The target is thioredoxin: MIDVKDANFDAEVIAKSKTVPVLVDFWAAWCGPCRMLGPVLEKLETDFAGKFILAKVNVDENMAVASKYAIMSIPNVKLFRNGEIIDQFVGALAEEAVKKFLSKHL

The starting binder is a nanobody: QVQLVESGGGMVQPGGSLRLSCAASGFTFSDYWMSWVRRAPGKGPEWVSVISASGKNTSYADSVEGRFTISRDNAKNTLYLQMNSLKPEDTALYYCARNKGFFYYTFDYWGQGTQVTVSS

A model of the two together, with the target as the first chain:
């Protein structure tokens, strides 16, 4: 898991997604559902054993990236591969739903 | 009901200062990015500044950067705009706006506005 900022988003997400899929979690500290989803994503990163990298973008601290990706609500999760969003979901999903989402692409 | 009520406008000479306030009610103020938007006579709306929900991060239009400071007090549900070194081109109706989502330029609620007039 990596905390990604406006300054390094291109390197840690766009460029890195050319070699391994990057799951990006757009969140904020004041967002209750985000705090429920975060641990689920961290667990699944471990369970998937390097098949994807979890990147977390705090929208309240990284306004440029949040604006660029038109984040309407949080938690907002986007899966990047080869520099592009290949799938996404909004809201705090249960572990089994997130696992199904990931398995579709990994 | 979402309500945003601006105040603190007035007439000022070039080079002067004003502080605008916006009282927010009817929503969880600390969950939202907030903006100031202005409308000059005969022009469309112009985004002025935005502040993050926590108040820790801000952004400004090029035309006001270095002269204006946006701030918020989440305990008082109040948004502020400190305007220094005012110019005639800053003359406008200033609106407090709630950002829709996490975009710089998209808003779902505005107040009635407060008039700022900078005359030489």
């Amino acid at each position: 898991m990596i905390d990604v900022k406006d300054a390094n988003f291109d390197a840690e997400v766009i460029a890195k997604s050319k070699t391994v899929p990057v799951l990006v979690d757009f969140w904020a500290a004041w967002c209750g559902p985000c705090r429920m989803l975060g641990p689920v994503l961290e667990k699944l990163e471990t369970d998937f054993a390097g098949k994807f990298i979890l990147a977390k973008v705090n929208v309240d601290e990284n306004m440029a990236v949040a604006s660029k990706y038109a984040i309407m609500s949080i938690p907002n999760v986007k899966l990047f591969r080869n520099g592009e969003i290949i799938d996404q979901f909004v809201g705090a999903l249960a572990e089994e739903a997130v696992k199904k989402f990931l398995s579709k692409h990994l | 009901q979402v309500q945003l009520v601006e105040s603190g406008g007035g007439m000022v000479q070039p080079g002067g200062s004003l502080r605008l306030s916006c009282a927010a009610s009817g929503f969880t103020f600390s969950d939202y990015w907030m903006s100031w938007v202005r409308r000059a006579p005969g022009k469309g709306p112009e985004w002025v500044s935005v502040i993050s929900a926590s108040g820790k991060n801000t952004s400004y239009a090029d035309s006001v950067e270095g002269r204006f400071t946006i701030s918020r007090d989440n305990a008082k549900n109040t948004l502020y705009l400190q305007m220094n070194s005012l110019k005639p081109e800053d003359t406008a109706l200033y609106y407090c706006a709630r950002n829709k989502g996490f975009f710089y330029y998209t808003f779902d609620y505005w107040g009635q506005g407060t008039q700022v007039t900078v005359s030489s």

Residues are numbered sequentially along each chain, not by an antibody scheme. All structures and binding effects here are computed predictions, not laboratory measurements.

The site on thioredoxin has a helical stretch, including Met63, Ala64, Ala66 and Ser67, and loops carrying Trp30, Val59 to Glu61, and Ala70 to Ile74. The nanobody meets it with three binding loops. CDR1 reaches the target's Trp30, Asp60 and helix, CDR2 gathers around Asp60, and CDR3 lays aromatic side chains across the helix and neighbouring loops. We compare each mutant with the reference, the best design so far, beginning with the starting binder.

Is D31H tolerated without loss of affinity? Yes, and predicted affinity even improves. This CDR1 residue rests against the target's Trp30 both before and after the substitution. A histidine ring is plausibly a better neighbour for tryptophan than a small, charged carboxylate that prefers water. The mutant becomes the reference.

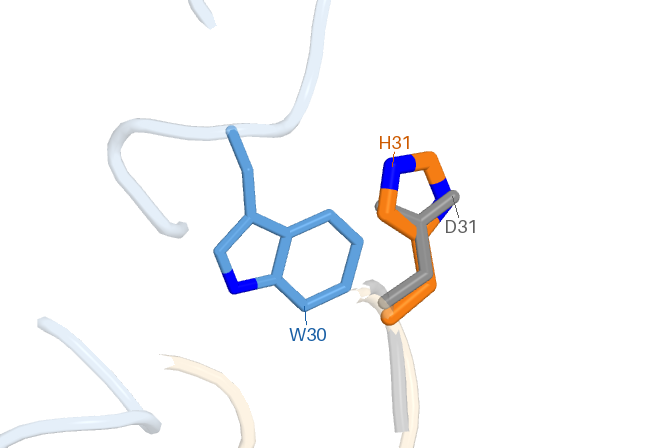
D31H beside the target's Trp30, with the old side chain in gray, the new one in orange and the target in blue. These views use one predicted model apiece and draw its polar contacts as dashes; only those that persist from model to model count as bonds in the text.

Now H31Y with S52P: good idea or bad idea for binding? Bad idea; predicted binding drops sharply. In the reference, His31 touches the target's Trp30, while Ser52 in CDR2 lies against its Asp60 and Met63. The mutant has no reliably modelled binding position. Proline may strain CDR2, or tyrosine may be too large, but we cannot separate the effects. Neither is kept.

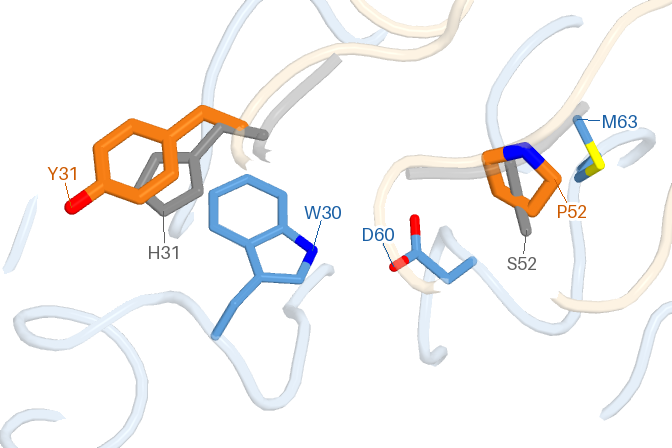
S52P and H31Y, with the target's Trp30, Asp60 and Met63.

How should A53N rank against the reference? Far below it in predicted binding. Ala53 in CDR2 nestles against the target's Trp30 while its backbone hydrogen-bonds to Asp60. With asparagine, no convincing complex emerges. A spot that suits a methyl group probably has little room for a larger, polar amide, so alanine stays.

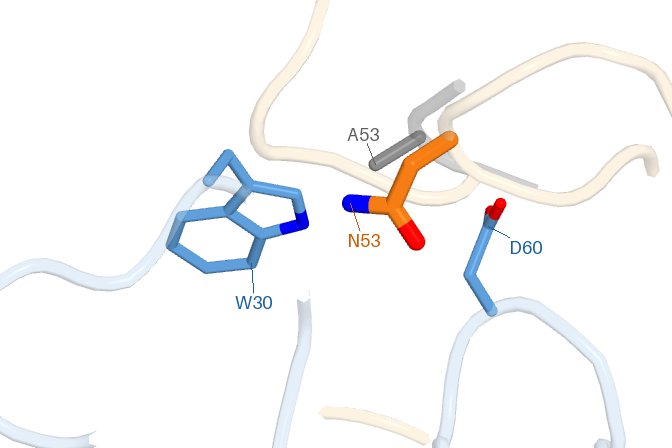
A53N, with the target's Trp30 and Asp60.

If the reference acquires H31D and Y104P, which way does binding move? Steeply downward, the prediction says, and the binder's placement becomes uncertain. H31D undoes the earlier gain. Tyr104 in CDR3 covers the target's Met63, Ala64 and Ser67, hydrogen-bonding to the Ala64 backbone through its side chain and to Ser67 through its own backbone. Proline has no aromatic ring, hydroxyl or backbone NH, which likely compounds the loss.

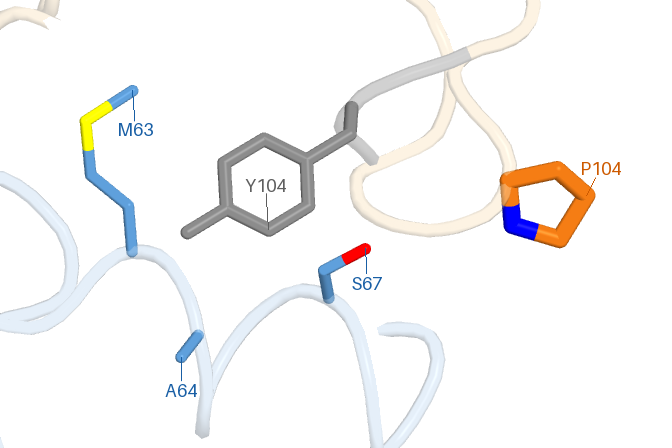
Y104P laid onto the reference's pose, with the target's Met63, Ala64 and Ser67.

Would S54T, Y104P and F107I together make the binder better? Probably not; modelled binding looks worse. In CDR2, Thr54 touches the target's Asp60 without the hydrogen bonds that serine makes. Pro104 retains only the contact with Met63, and the binder's Trp33, Ser52 and Asn57 also lose contacts along the target helix. Position 107 in CDR3 has no steady contact in either form. A loosened hold on the helix is a reasonable explanation, though no substitution is isolated.

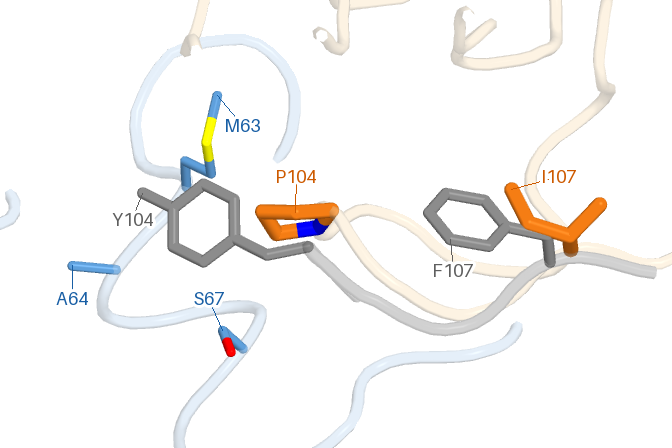
Y104P and F107I, with the target's Met63, Ala64 and Ser67.

Can the reference take W33Y, A53G and Y104P without losing affinity? No, predicted affinity falls. Trp33 in CDR1 hydrogen-bonds to the target's Asp60 and touches Met63 and Ala66; tyrosine keeps only Met63 and bonds to the Val59 backbone instead. Gly53 preserves the backbone bond to Asp60 but has no methyl to offer Trp30, and Pro104 merely rests on Ser67. Elsewhere, the binder's Asn57 shifts its hydrogen bond from Asp60 to Glu61, and Phe102 loses its backbone bond to Ser67. The smaller side chains seem to fill the site less well.

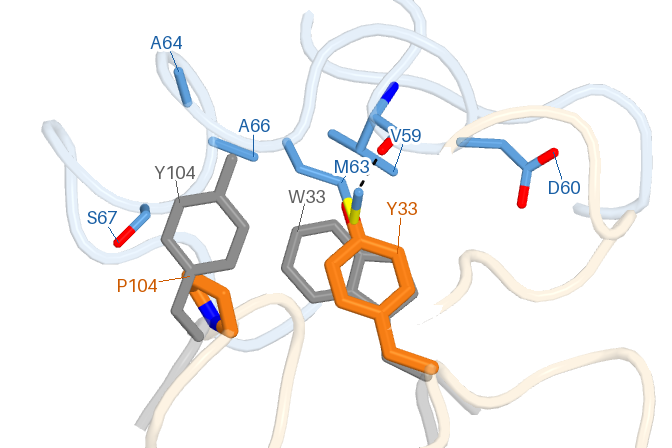
W33Y and Y104P, with the target's Val59, Asp60, Met63, Ala64, Ala66 and Ser67.

What about S54I with F103R, good idea or bad? Good idea; predicted affinity rises greatly. Ile54 keeps the backbone hydrogen bond to the target's Asp60 and gives up the side-chain one. In CDR3, Phe103 touches the target's Ala70 and Met72, whereas arginine touches only Ala70. These reduced contacts do not explain the gain, and we cannot credit either substitution alone. Both pass into the new reference.

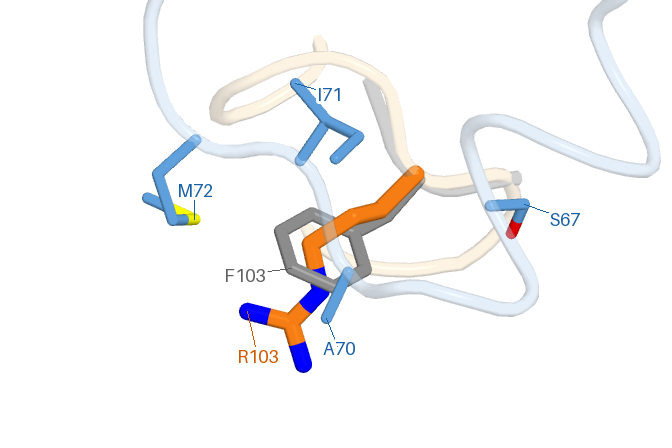
F103R, with the target's Ser67, Ala70, Ile71 and Met72.

Where does a mutant with A53G, R103F and Y104P rank? Far below the reference in computed binding. Gly53 leaves the target's Trp30 and only grazes Asp60, while Pro104 scarcely reaches Ser67. The binder's Trp33 and Ile54 also lose their hydrogen bonds to Asp60. Notice that Phe103 spreads over the target's Ser67, Ala70, Ile71 and Met72, so broader contact at one position is no guarantee of a better design.

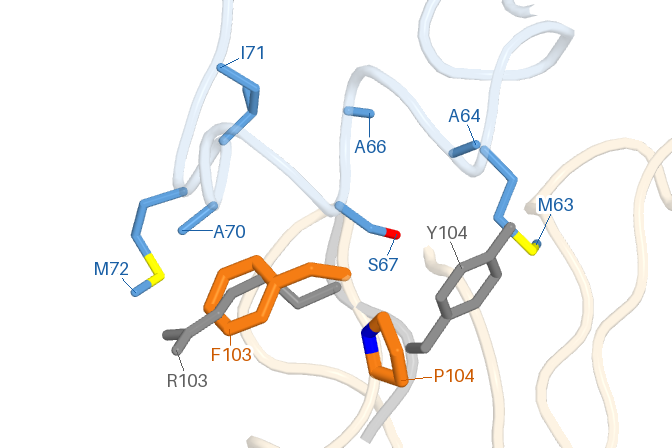
R103F and Y104P, with the target's Met63, Ala64, Ala66, Ser67 and Ala70 to Met72.

Suppose the reference acquires S30F, A53N and G101D: where does binding go? Most likely far downward, with no dependable complex predicted. The binder's Ser30 in CDR1 only brushes the target's Trp30, and Gly101 in CDR3 only brushes its Ile71 and Met72. Added bulk or charge there may hurt, but A53N is already damaging alone and could account for the result.

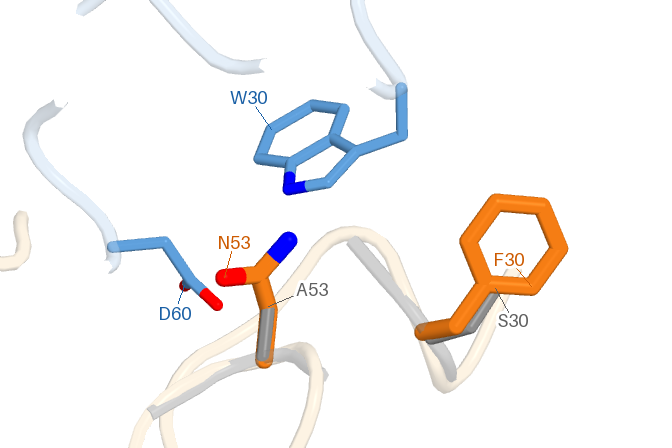
A53N and S30F laid onto the reference's pose, with the target's Trp30 and Asp60.

Would S30G with F102E improve the binder? Probably not; predicted binding is far worse, and the mutant finds no settled position. Ser30 has little contact to lose. Phe102 in CDR3, however, sits among the target's Trp30, Val59 and Ile71 to Ile74, with backbone-to-backbone hydrogen bonds to Ser67 and Ile71. Putting a carboxylate into these largely nonpolar surroundings is the likelier cause.

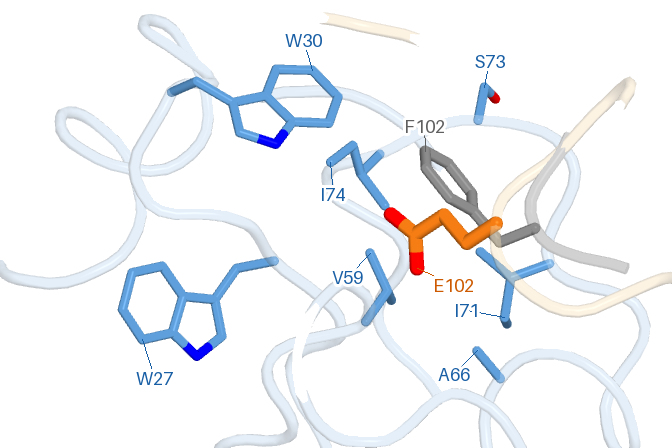
F102E laid onto the reference's pose, with the target's Trp27, Trp30, Val59, Ala66, Ile71, Ser73 and Ile74.

Are F102Q and Y104K tolerated together? No, a large loss of affinity is predicted, and no trustworthy binding arrangement remains. Glutamine replaces the ring lodged among the target's loops, and lysine replaces the ring lying on its helix. Flexible chains with polar or charged tips are presumably poor substitutes for those flat surfaces, although the share of each is unknown.

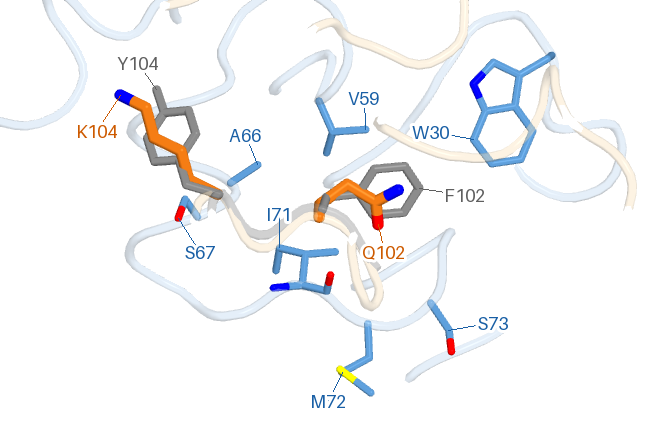
F102Q and Y104K, with the target's Trp30, Val59, Ala66, Ser67 and Ile71 to Ser73.

Take A53Y, R103S and Y104N: a good idea for binding, or a bad one? A bad one; computed binding falls steeply, leaving the complex poorly defined. Tyrosine may crowd the space Ala53 occupies by the target's Trp30 and Asp60, as we suspect asparagine does. Asn104 probably cannot span the target helix as tyrosine can, and the effect of shortening Arg103, which touches the target's Ala70, is hidden among the other changes.

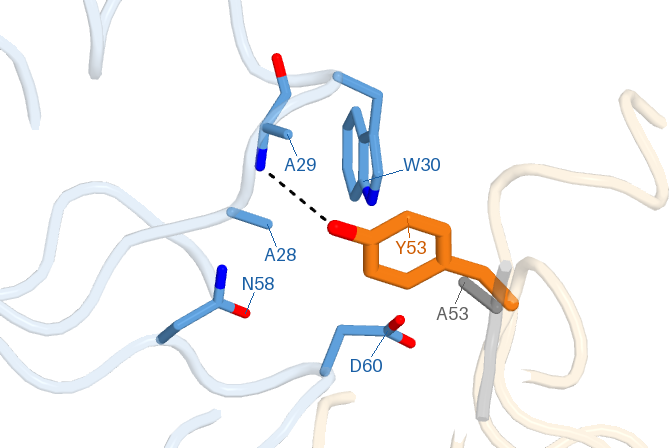
A53Y, with the target's Ala28, Ala29, Trp30, Asn58 and Asp60.

How should we rank a mutant carrying I54T, N57G and R103T? Above the reference in predicted binding. Thr54 leans on the target's Asp60 in place of a backbone hydrogen bond. Gly57 gives up asparagine's contacts with Glu61 and Met63 and bonds to the Asp60 backbone through its own. Nearby, the binder's Ser52 gains a hydrogen bond to that backbone, and its Lys56 forms a salt bridge with the target's Glu61. Thr103 keeps Ala70 and picks up Met72, which the binder's Lys100 releases. Perhaps glycine lets CDR2 settle more snugly against the acidic loop, but the credit belongs to the set. All three enter the reference.

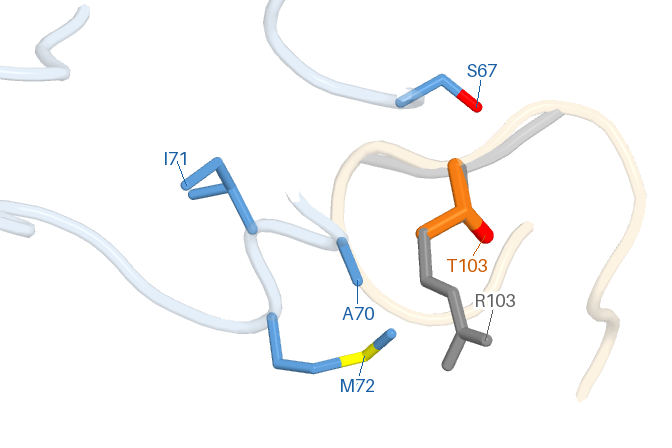
R103T, with the target's Ser67, Ala70, Ile71 and Met72.

If this reference acquires S52P alone, which way does binding move? Downward, according to the prediction. Proline still touches the target's Asp60 and Met63, but lacks the hydroxyl that bonds to the Asp60 backbone. The binder's Gly57 loses its bond there too, Lys56 no longer presses against Glu61, and Thr103 parts from Met72. A rigid residue appears to disturb the fit beyond its own position, so serine stays.

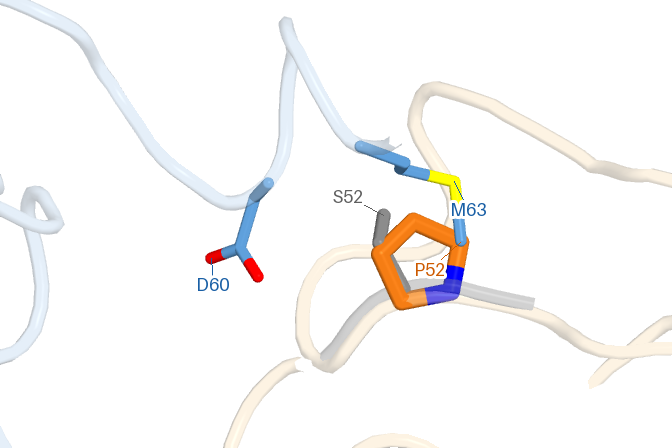
S52P, with the target's Asp60 and Met63.

Would F102I make a better binder? Probably not; it looks far worse in the prediction, with no credible placement on the target. Here position 102 changes alone and stays nonpolar. Hydrophobicity therefore seems insufficient: the space between the target's Trp30, Val59 and Ile71 to Ile74 apparently suits the reach and flatness of phenylalanine better than a shorter, branched chain.

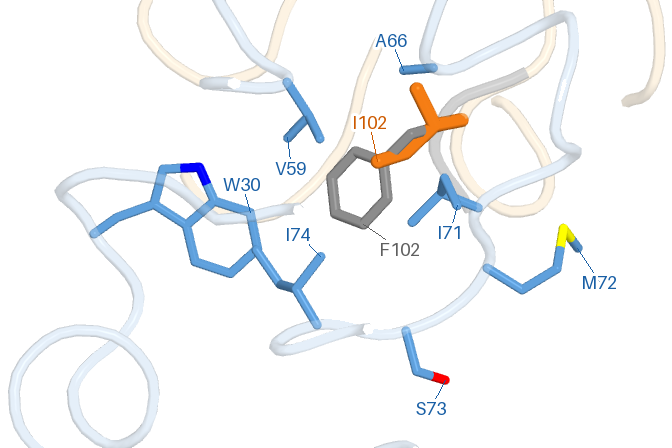
F102I, with the target's Trp30, Val59, Ala66 and Ile71 to Ile74.

Is S52T with Y104R tolerated without loss of affinity? No, predicted affinity drops heavily. Thr52 reproduces serine's contacts with the target's Asp60 and Met63. Arg104 keeps Met63 and the backbone hydrogen bond to Ser67, but no longer covers Ala64 and Ser67 or bonds to the Ala64 backbone. The binder's Trp33 also loses its bond to Asp60. This points toward Y104R, without clearing threonine's extra methyl.

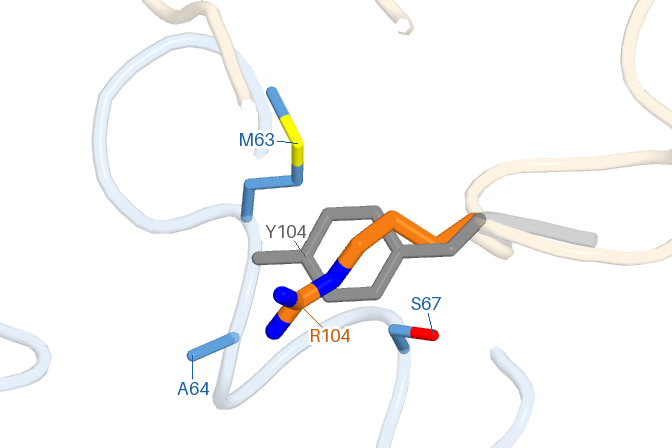
Y104R, with the target's Met63, Ala64 and Ser67.

The best design overall is the reference reached with I54T, N57G and R103T. It differs from the start by D31H, S54T, N57G and F103T, ranks far above it in predicted binding, and has a confidently modelled interface.

Its sequence is: QVQLVESGGGMVQPGGSLRLSCAASGFTFSHYWMSWVRRAPGKGPEWVSVISATGKGTSYADSVEGRFTISRDNAKNTLYLQMNSLKPEDTALYYCARNKGFTYYTFDYWGQGTQVTVSS

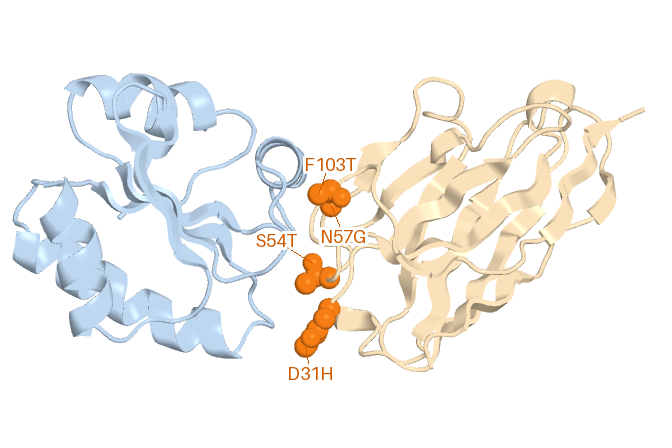
The whole final complex, with the target in pale blue, the binder in pale orange and the side chains that differ from the start as orange spheres.

So what does thioredoxin want from a binder? In CDR3, the predictions favor aromatic rings: Phe102 among the target's nonpolar loop residues, and Tyr104 lying along the helix and hydrogen-bonding to it. Every mutant that replaces either fares worse, although Tyr104 is never changed alone. Beside the target's Trp30, they favor histidine over aspartate at binder position 31 and a small alanine at 53.

Around the target's Asp60, Glu61 and Met63, the favored design uses hydrogen bonds from Trp33, Ser52 and the CDR2 backbone, nonpolar contact from Val50, and a positive charge at Lys56. Binder positions 54, 57 and 103 have room for change, with threonine, glycine and threonine the best combination seen. The predictions argue against proline at 52, larger side chains at 53, charged, polar or branched replacements at 102, and trading Tyr104 for proline or a polar or charged chain.